The target is a lipocalin family protein from Bacteroidota.

Target sequence: MKKIIFTVFSICILFSCSNDDESTTTEFDAKQYPQKWQLIEMTGSIANVPPTRGNDMEWQEYYILQSNKTFIKSREVNSEITEATGTYKFITLSDDTYIELLYPSNNILIGNCTAEHKELIRVNTNDKLTGTWAACDGPGLFYQRIE

Starting minibinder sequence: MSEEEREEREEREKRRDMKRVFEYMALEFIEELAEEGKDGEEILEGLKELAKVEGKKLKSPKSKKRGKEASEEFEEKFKKALQ

Modelled complex:
């Protein structure tokens, strides 16, 4: 028992340490616009449902943030594209950064737990965003900056 | 990372985001009250009442109510707590 635990622990440490050096090679200028954020992974709201990625996701989606503080959201479902536009701003909630997206009205693209025509998206890093709809049992939505 | 570790991280992040969503709604409400001329004591009292209501558990949109209906219920409850 203790011998097996030590072996597994040691092996995990060695492999983890040696394989992570390149995870930080993508750098985007947070002040450069336009910015394109691609949906790359979806998780279900029900435990034990595995994530989907790429072409296996139920839909394809991106945001474009523009320097004039407007955005475009685009979603493709079965080759049909729906788009919406609105305004955004970065906000701080405690020690976390979020993007507040305001739409002119409710529409089918909005995934939120907040006011009717707003979305909050968490900024994880300069190149990763996470939707907050999962906080109220929506899907987990994970975005990667690609432009 | 194991599947168990992934699920635990996702649960922690969901709880964190739930707190931030609540924080966001409260800050919007504070801003509205300040624009209406309410003073700090009036705002604080309303927030205490909202916290008591939400401390018993927030209603989740998984009750199959549309997001619109859920947001309207939250806003009405919050405003009533401040009457």
């Amino acid at each position: 028992m203790k011998k097996i635990i030590f072996t597994v622990f040691s092996i995990c440490i060695l492999f983890s340490c040696s394989n992570d050096d390149e995870s930080t090679t993508t750098e985007f200028d947070a002040k450069q616009y336009p910015q394109k954020w691609q949906l790359i992974e979806m998780t279900g709201s029900i435990a034990n449902v595995p994530p989907t990625r790429g072409n296996d996701m139920e839909w394809q989606e991106y945001y474009i943030l523009q320097s004039n503080k407007t955005f475009i959201k685009s979603r493709e479902v079965n080759s049909e594209i729906t788009e919406a536009t609105g305004t955004y701003k970065f906000i701080t909630l405690s020690d976390d950064t979020y993007i507040e997206l305001l739409y002119p009205s409710n529409n089918i693209l909005i995934g939120n737990c907040t006011a009717e025509h707003k979305e909050l998206i968490r900024v994880n890093t300069n190149d990763k965003l996470t939707g907050t709809w999962a906080a109220c049992d929506g899907p987990g939505l994970f975005y990667q900056r690609i432009e | 990372m194991s599947e168990e570790e992934r699920e635990e991280r996702e649960e922690r992040e969901k709880r964190r985001d739930m707190k931030r969503v609540f924080e966001y709604m409260a800050l919007e409400f504070i801003e509205e009250l300040a624009e209406e001329g309410k003073d700090g004591e009036e705002i604080l009292e309303g927030l205490k009442e909202l916290a008591k209501v939400e401390g018993k558990k927030l209603k989740s949109p998984k009750s199959k109510k549309r997001g619109k209906e859920a947001s309207e219920e939250f806003e009405e409850k919050f405003k009533k707590a401040l009457q």

All structures here are computed, as is every verdict on whether a mutation helps, hurts or preserves binding; nothing was measured.

The first step mutates the binder's Arg6 to Tyr, and predicted affinity is maintained. In helix 1, the arginine only grazes the target's Glu41, whereas the tyrosine hydrogen-bonds to it. The binder also shifts, lifting its Lys14 off the target's Ala134 and its Met25 off Thr114, which may cancel the gain. The starting design remains the parent, the sequence on which the next mutation is made.

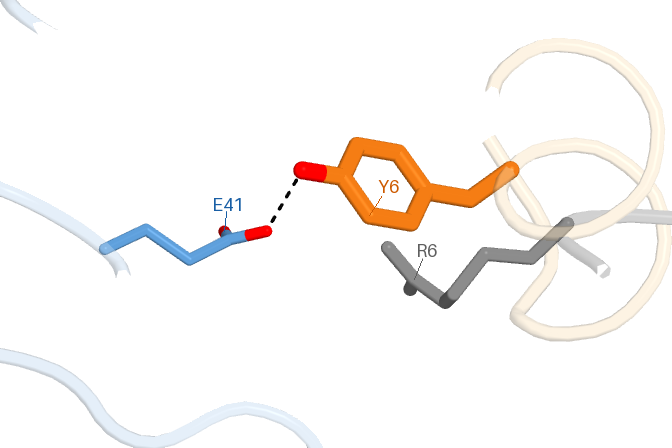
Arg6 to Tyr beside the target's Glu41, with the old side chain in gray, the new one in orange and target residues in blue. Throughout, dashed lines are the polar contacts of just the one model drawn; some don't hold up in repeat predictions, and the text doesn't count them.

After Lys14 to Arg, also in helix 1, predicted binding is unchanged. Both long, positively charged side chains rest against the target's Ala134, despite a shift in pose. The parent keeps lysine.

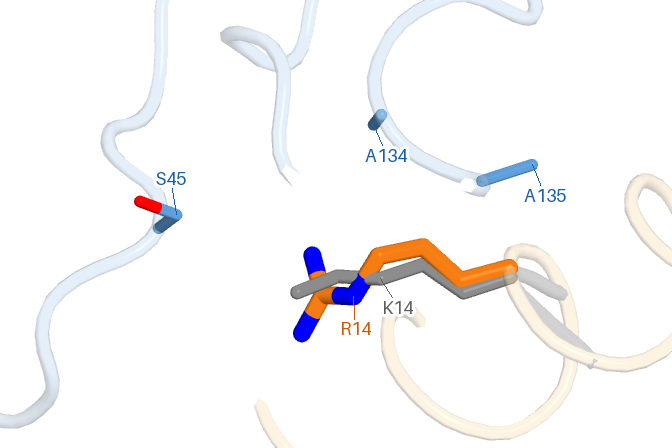
Lys14 to Arg, with the target's Ser45, Ala134 and Ala135.

When Met25 to Leu is introduced, the modelled complex is about as tight as before. Leucine takes over methionine's packing from helix 1 onto the target's Thr114, so either hydrophobic side chain seems adequate. Methionine stays.

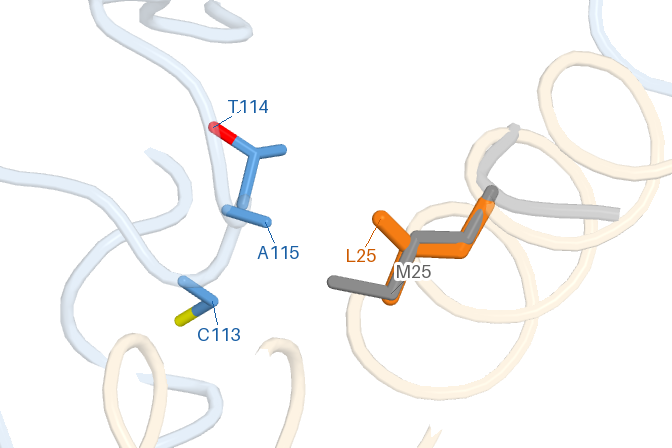
Met25 to Leu, with the target's Cys113, Thr114 and Ala115.

Ala34 to Ile is predicted to leave the interaction alone. The pose moves, but neither residue at this helix 1 position makes lasting contact with the target, so the extra hydrophobic bulk has nothing there to grip. It is not kept.

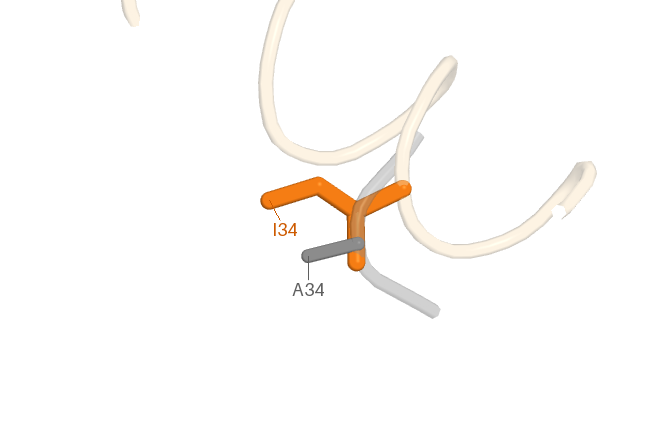
Ala34 to Ile, with no target residue near enough to draw.

Leu47 to Ile against the parent is a tie in predicted binding. This helix 2 residue stays clear of the target as either isomer, although the binder settles differently. The parent is unchanged.

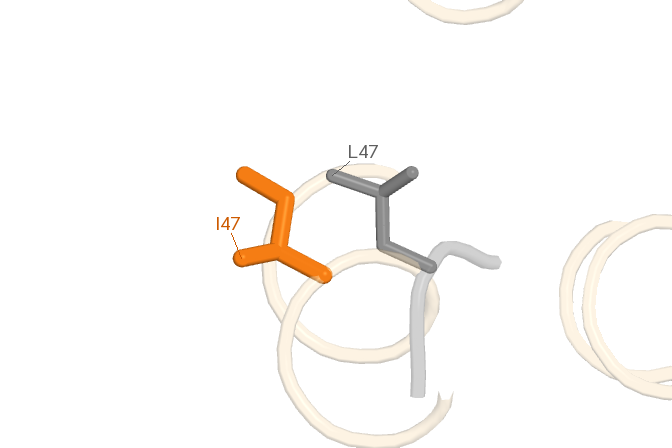
Leu47 to Ile, with no target residue within drawing range.

Glu7 to Asp brings no change in computed binding. Both acids, early in helix 1, merely brush the target's Asn48. The shifted pose brings the binder's Arg6 near the target's Arg53, a meeting of positive charges with no evident net cost. Glutamate is retained.

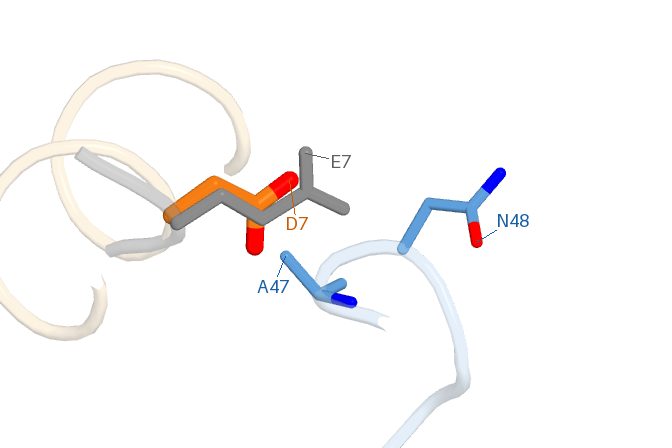
Glu7 to Asp, with the target's Ala47 and Asn48.

The Glu13 to Tyr variant holds its predicted affinity. From helix 1, glutamate forms a salt bridge with the target's Arg122; in the altered pose, tyrosine packs against that arginine instead. Aromatic rings often pair well with arginine, so one contact may compensate for the other. The parent keeps glutamate.

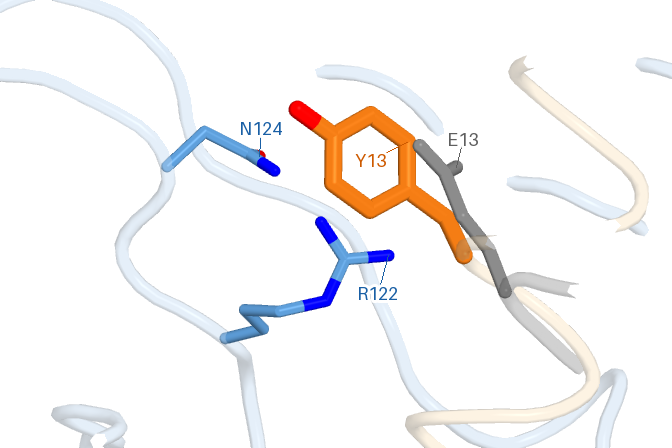
Glu13 to Tyr, with the target's Arg122 and Asn124.

Binding after Lys68 to Tyr, in helix 3, is expected to stay level. Lysine has no stable partner on the target, and tyrosine just skims its Asn112, probably too lightly to matter. The mutation is set aside.

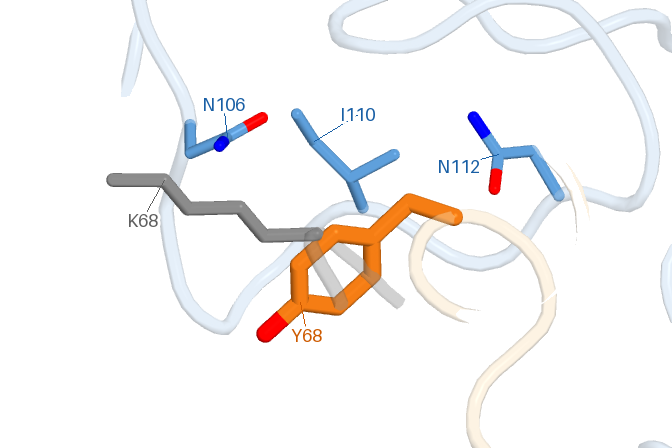
Lys68 to Tyr, with the old binder laid onto the new pose and the target's Asn106, Ile110 and Asn112 drawn.

With Ser60 to Glu, the predicted complex is no tighter or weaker. In this parent, neither side chain at this loop position engages the target consistently, so the added charge finds no partner. Serine stays.

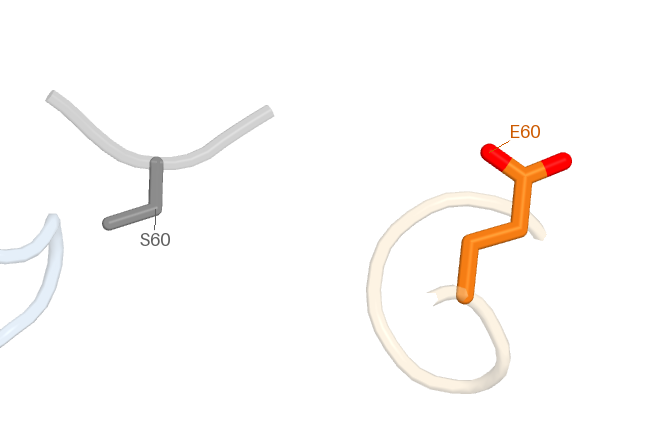
Ser60 to Glu, with the old binder laid onto the new pose and no target residue close enough to show.

Arg20 to Lys weakens the predicted interaction. This helix 1 arginine hydrogen-bonds to the backbone of the target's Leu93, packs against Leu93, Ser94 and Tyr98, and forms salt bridges with Asp95 and Asp96. Lysine keeps nearly all of this in a shifted pose, trading packing on Ser94 for Asp96. The contacts hardly explain the loss, though arginine's broad, flat guanidinium group may fit better than a compact amine. The parent keeps arginine.

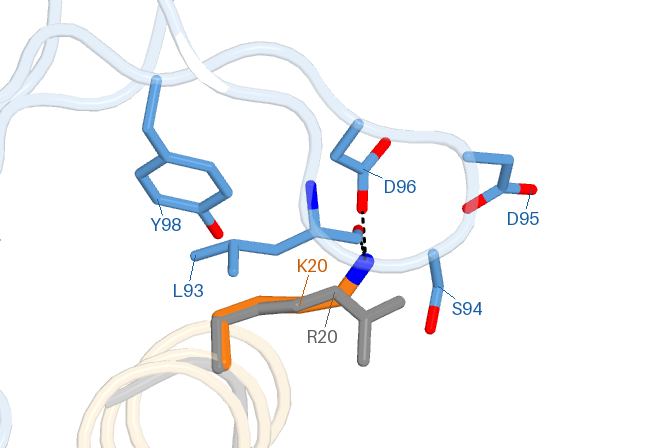
Arg20 to Lys, with the target's Leu93, Ser94, Asp95, Asp96 and Tyr98.

Tyr24 to Glu, set against the parent, gives the parent a large advantage in predicted binding. The helix 1 tyrosine lies against the target's Ile91, Leu93, Glu100, Thr114 and Leu120, and hydrogen-bonds to Glu100 and Lys118. The variant yields no reliable pose, so its contacts cannot be read. Plausibly, it suffers from removing a ring from a largely hydrophobic patch and placing a negative charge beside Glu100. It is discarded.

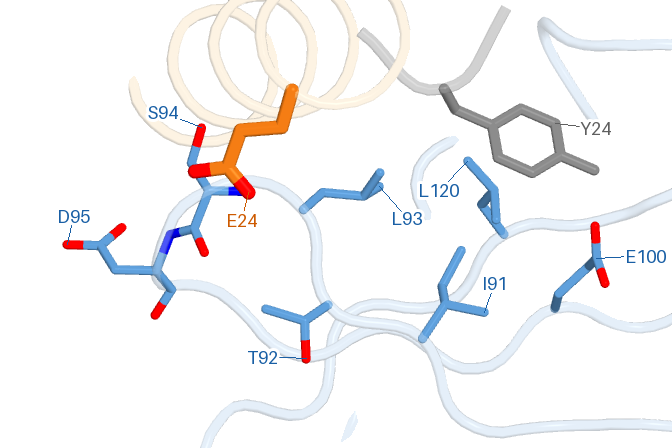
Tyr24 to Glu, with the variant laid onto the parent's pose near the target's Ile91, Leu93, Glu100 and Leu120.

Lys14 to Tyr makes a worse predicted binder. The ring keeps lysine's contact with the target's Ala134 and adds Ala135, but the pose changes. The binder's Tyr24 loses its hydrogen bond to the target's Lys118, and the binder's Arg16 approaches the like-charged Arg122. Since arginine is tolerated here, the site may prefer a flexible, positive side chain to a rigid ring. Lysine stays.

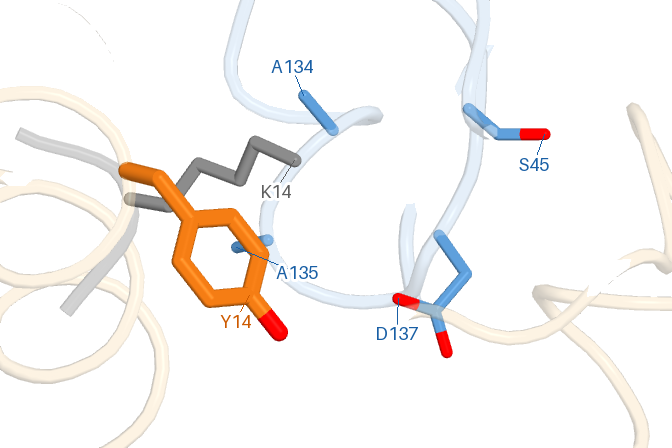
Lys14 to Tyr, with the target's Ser45, Ala134, Ala135 and Asp137.

The Lys68 to Thr variant's computed affinity matches the parent's. Where lysine had no steady contact, threonine's backbone hydrogen-bonds to the target's Asn112. The binder's Ser71 also meets the target's Thr114, while its Glu75 nears the similarly negative Glu116. These effects may be small or offsetting, and as with tyrosine here, the mutation is not adopted.

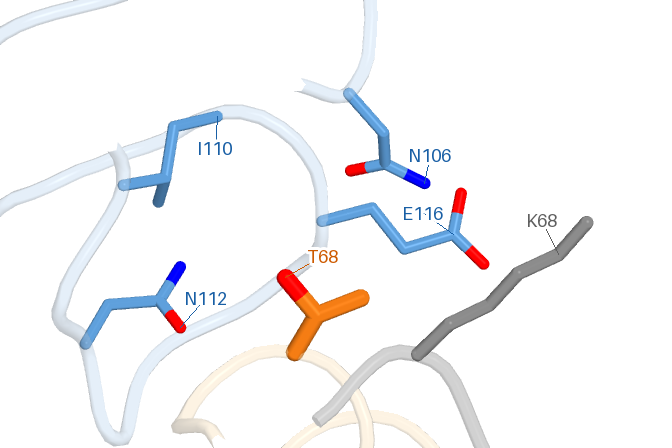
Lys68 to Thr, with the target's Asn106, Ile110, Asn112 and Glu116.

After Glu23 to His, predicted binding is reduced. The helix 1 glutamate packs against the target's Leu93 and Ser94 and hydrogen-bonds to the serine's backbone and side chain. Histidine holds none of these contacts. As the binder moves, its Arg20 loses the bond to the Leu93 backbone and its Tyr24 the bond to Lys118. New links, from the binder's Arg6 to Glu41 and Arg20 to Tyr98, apparently fall short of compensating, and Arg6 also nears the target's positive Arg53. Glutamate is retained.

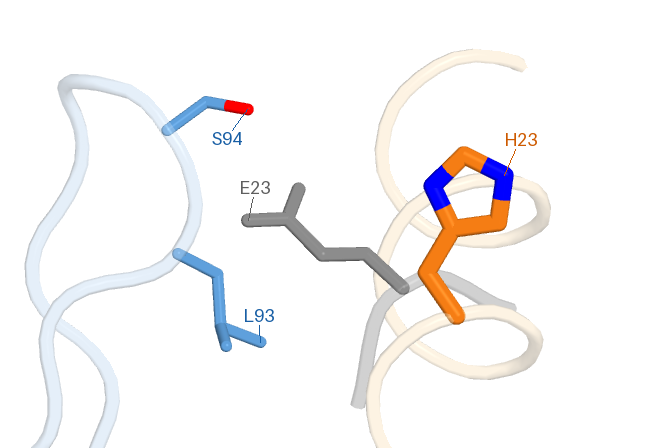
Glu23 to His, with the target's Leu93 and Ser94.

When Met18 to Tyr is introduced in helix 1, the modelled complex is about equally tight. Methionine packs against the target's Ala135, which the ring only grazes after a shift in pose. That contact seems to count for little in this parent, which stays as it is.

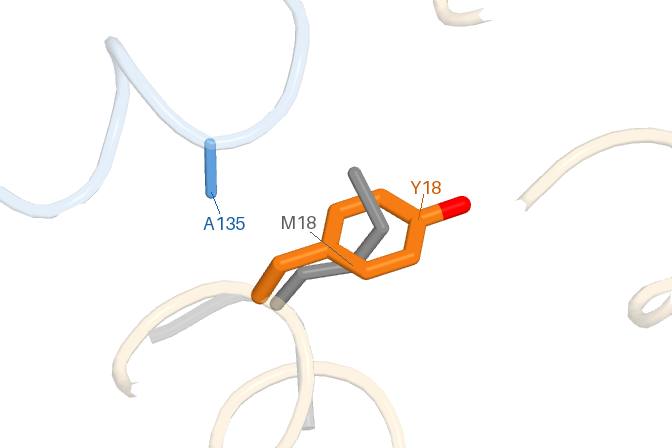
Met18 to Tyr, with the target's Ala135.

Tyr24 to His greatly strengthens the predicted interaction. The smaller ring preserves packing with the target's Ile91, Leu93, Glu100 and Leu120 and the hydrogen bond to Glu100, while giving up Thr114 and Lys118. The binder reseats, bringing its Met18 onto the target's Cys136 and its Val21 onto Leu120. Its Glu10 leaves the like-charged Glu41, although its Glu13 loses the salt bridge to Arg122 and its Arg16 moves near that same positive residue.

Taken with the glutamate result, this suggests that the site wants a ring able to donate a hydrogen bond to Glu100, and that a compact one lets the binder sit better. The contacts alone do not account for the size of the gain. This variant becomes the parent.

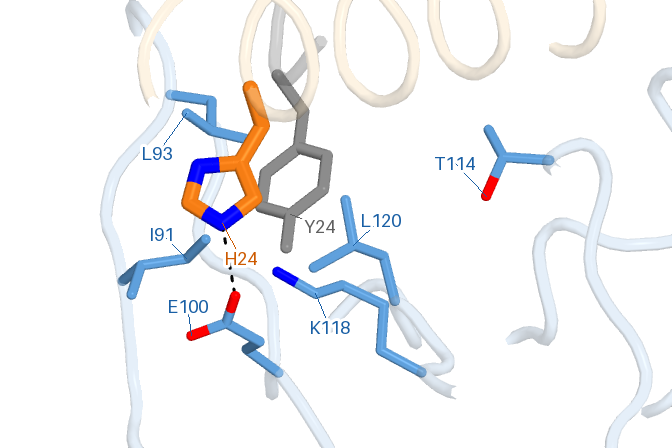
Tyr24 to His, with the target's Ile91, Leu93, Glu100, Thr114, Lys118 and Leu120.

Ser63 to Ala, compared with this new parent, has the advantage in predicted binding. In the reseated complex, the helix 3 serine packs against the target's Cys136 and hydrogen-bonds to Asp137; alanine keeps only the packing. The binder's Val21, Met25 and Glu54 also lose touch with the target's Leu120, Glu116 and Thr114, respectively. Lost contacts do not explain a gain, but alanine favors helices more than serine does and may better suit the nonpolar cysteine. The mutation is carried forward.

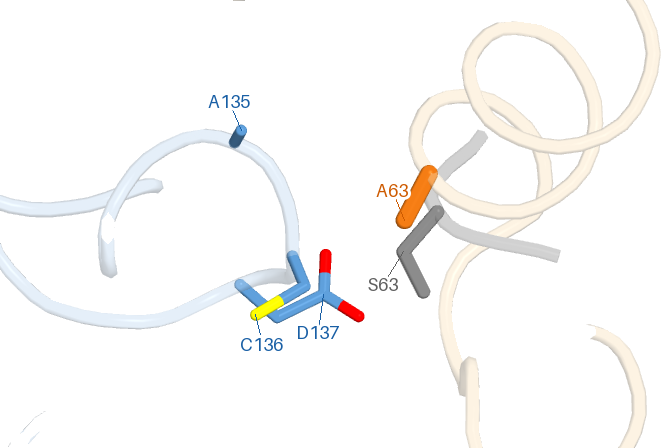
Ser63 to Ala, with the target's Ala135, Cys136 and Asp137.

The best design overall combines Tyr24 to His with Ser63 to Ala. It is predicted to bind far better than the starting design, with a confidently modelled interface.

Final sequence: MSEEEREEREEREKRRDMKRVFEHMALEFIEELAEEGKDGEEILEGLKELAKVEGKKLKSPKAKKRGKEASEEFEEKFKKALQ

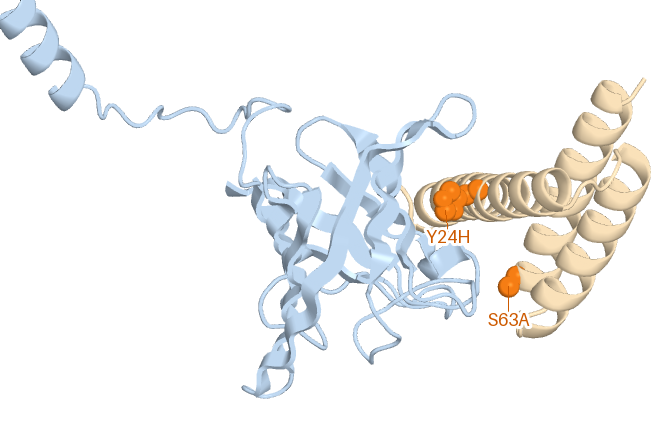
The whole final complex, with the target in pale blue, the binder in pale orange and the side chains that differ from the start as orange spheres.

Against this target, the predictions favor an interface carried mainly by the binder's helix 1. Position 24 does best with histidine, a compact ring that lies on the target's Ile91, Leu93 and Leu120 and bonds to Glu100. Position 20 prefers arginine, spanning Leu93, Tyr98 and Asp96, and position 23 prefers glutamate, accepting hydrogen bonds from Ser94. Position 14 suits lysine or arginine beside Ala134. In the final model, the binder's Arg16, Asp17 and Glu28 add salt bridges to the target's Asp96, Arg122 and Lys118, respectively, though none is tested by mutation.

A second patch centers on the target's Cys136, which the binder's Met18, Leu58 and Ala63 contact, with alanine favored over serine at 63. Nearby, the binder's Ser60 now hydrogen-bonds to Asp137 and its Arg66 to the backbone of Ala135, so positions that seem indifferent in the starting pose may matter in this one.

The predictions argue against glutamate at 24 above all, and also against lysine at 20, histidine at 23 and tyrosine at 14. They show no benefit from the mutations tried away from the target or at its fringe, and they do not reward extra contacts as such, since both retained mutations give up a hydrogen bond.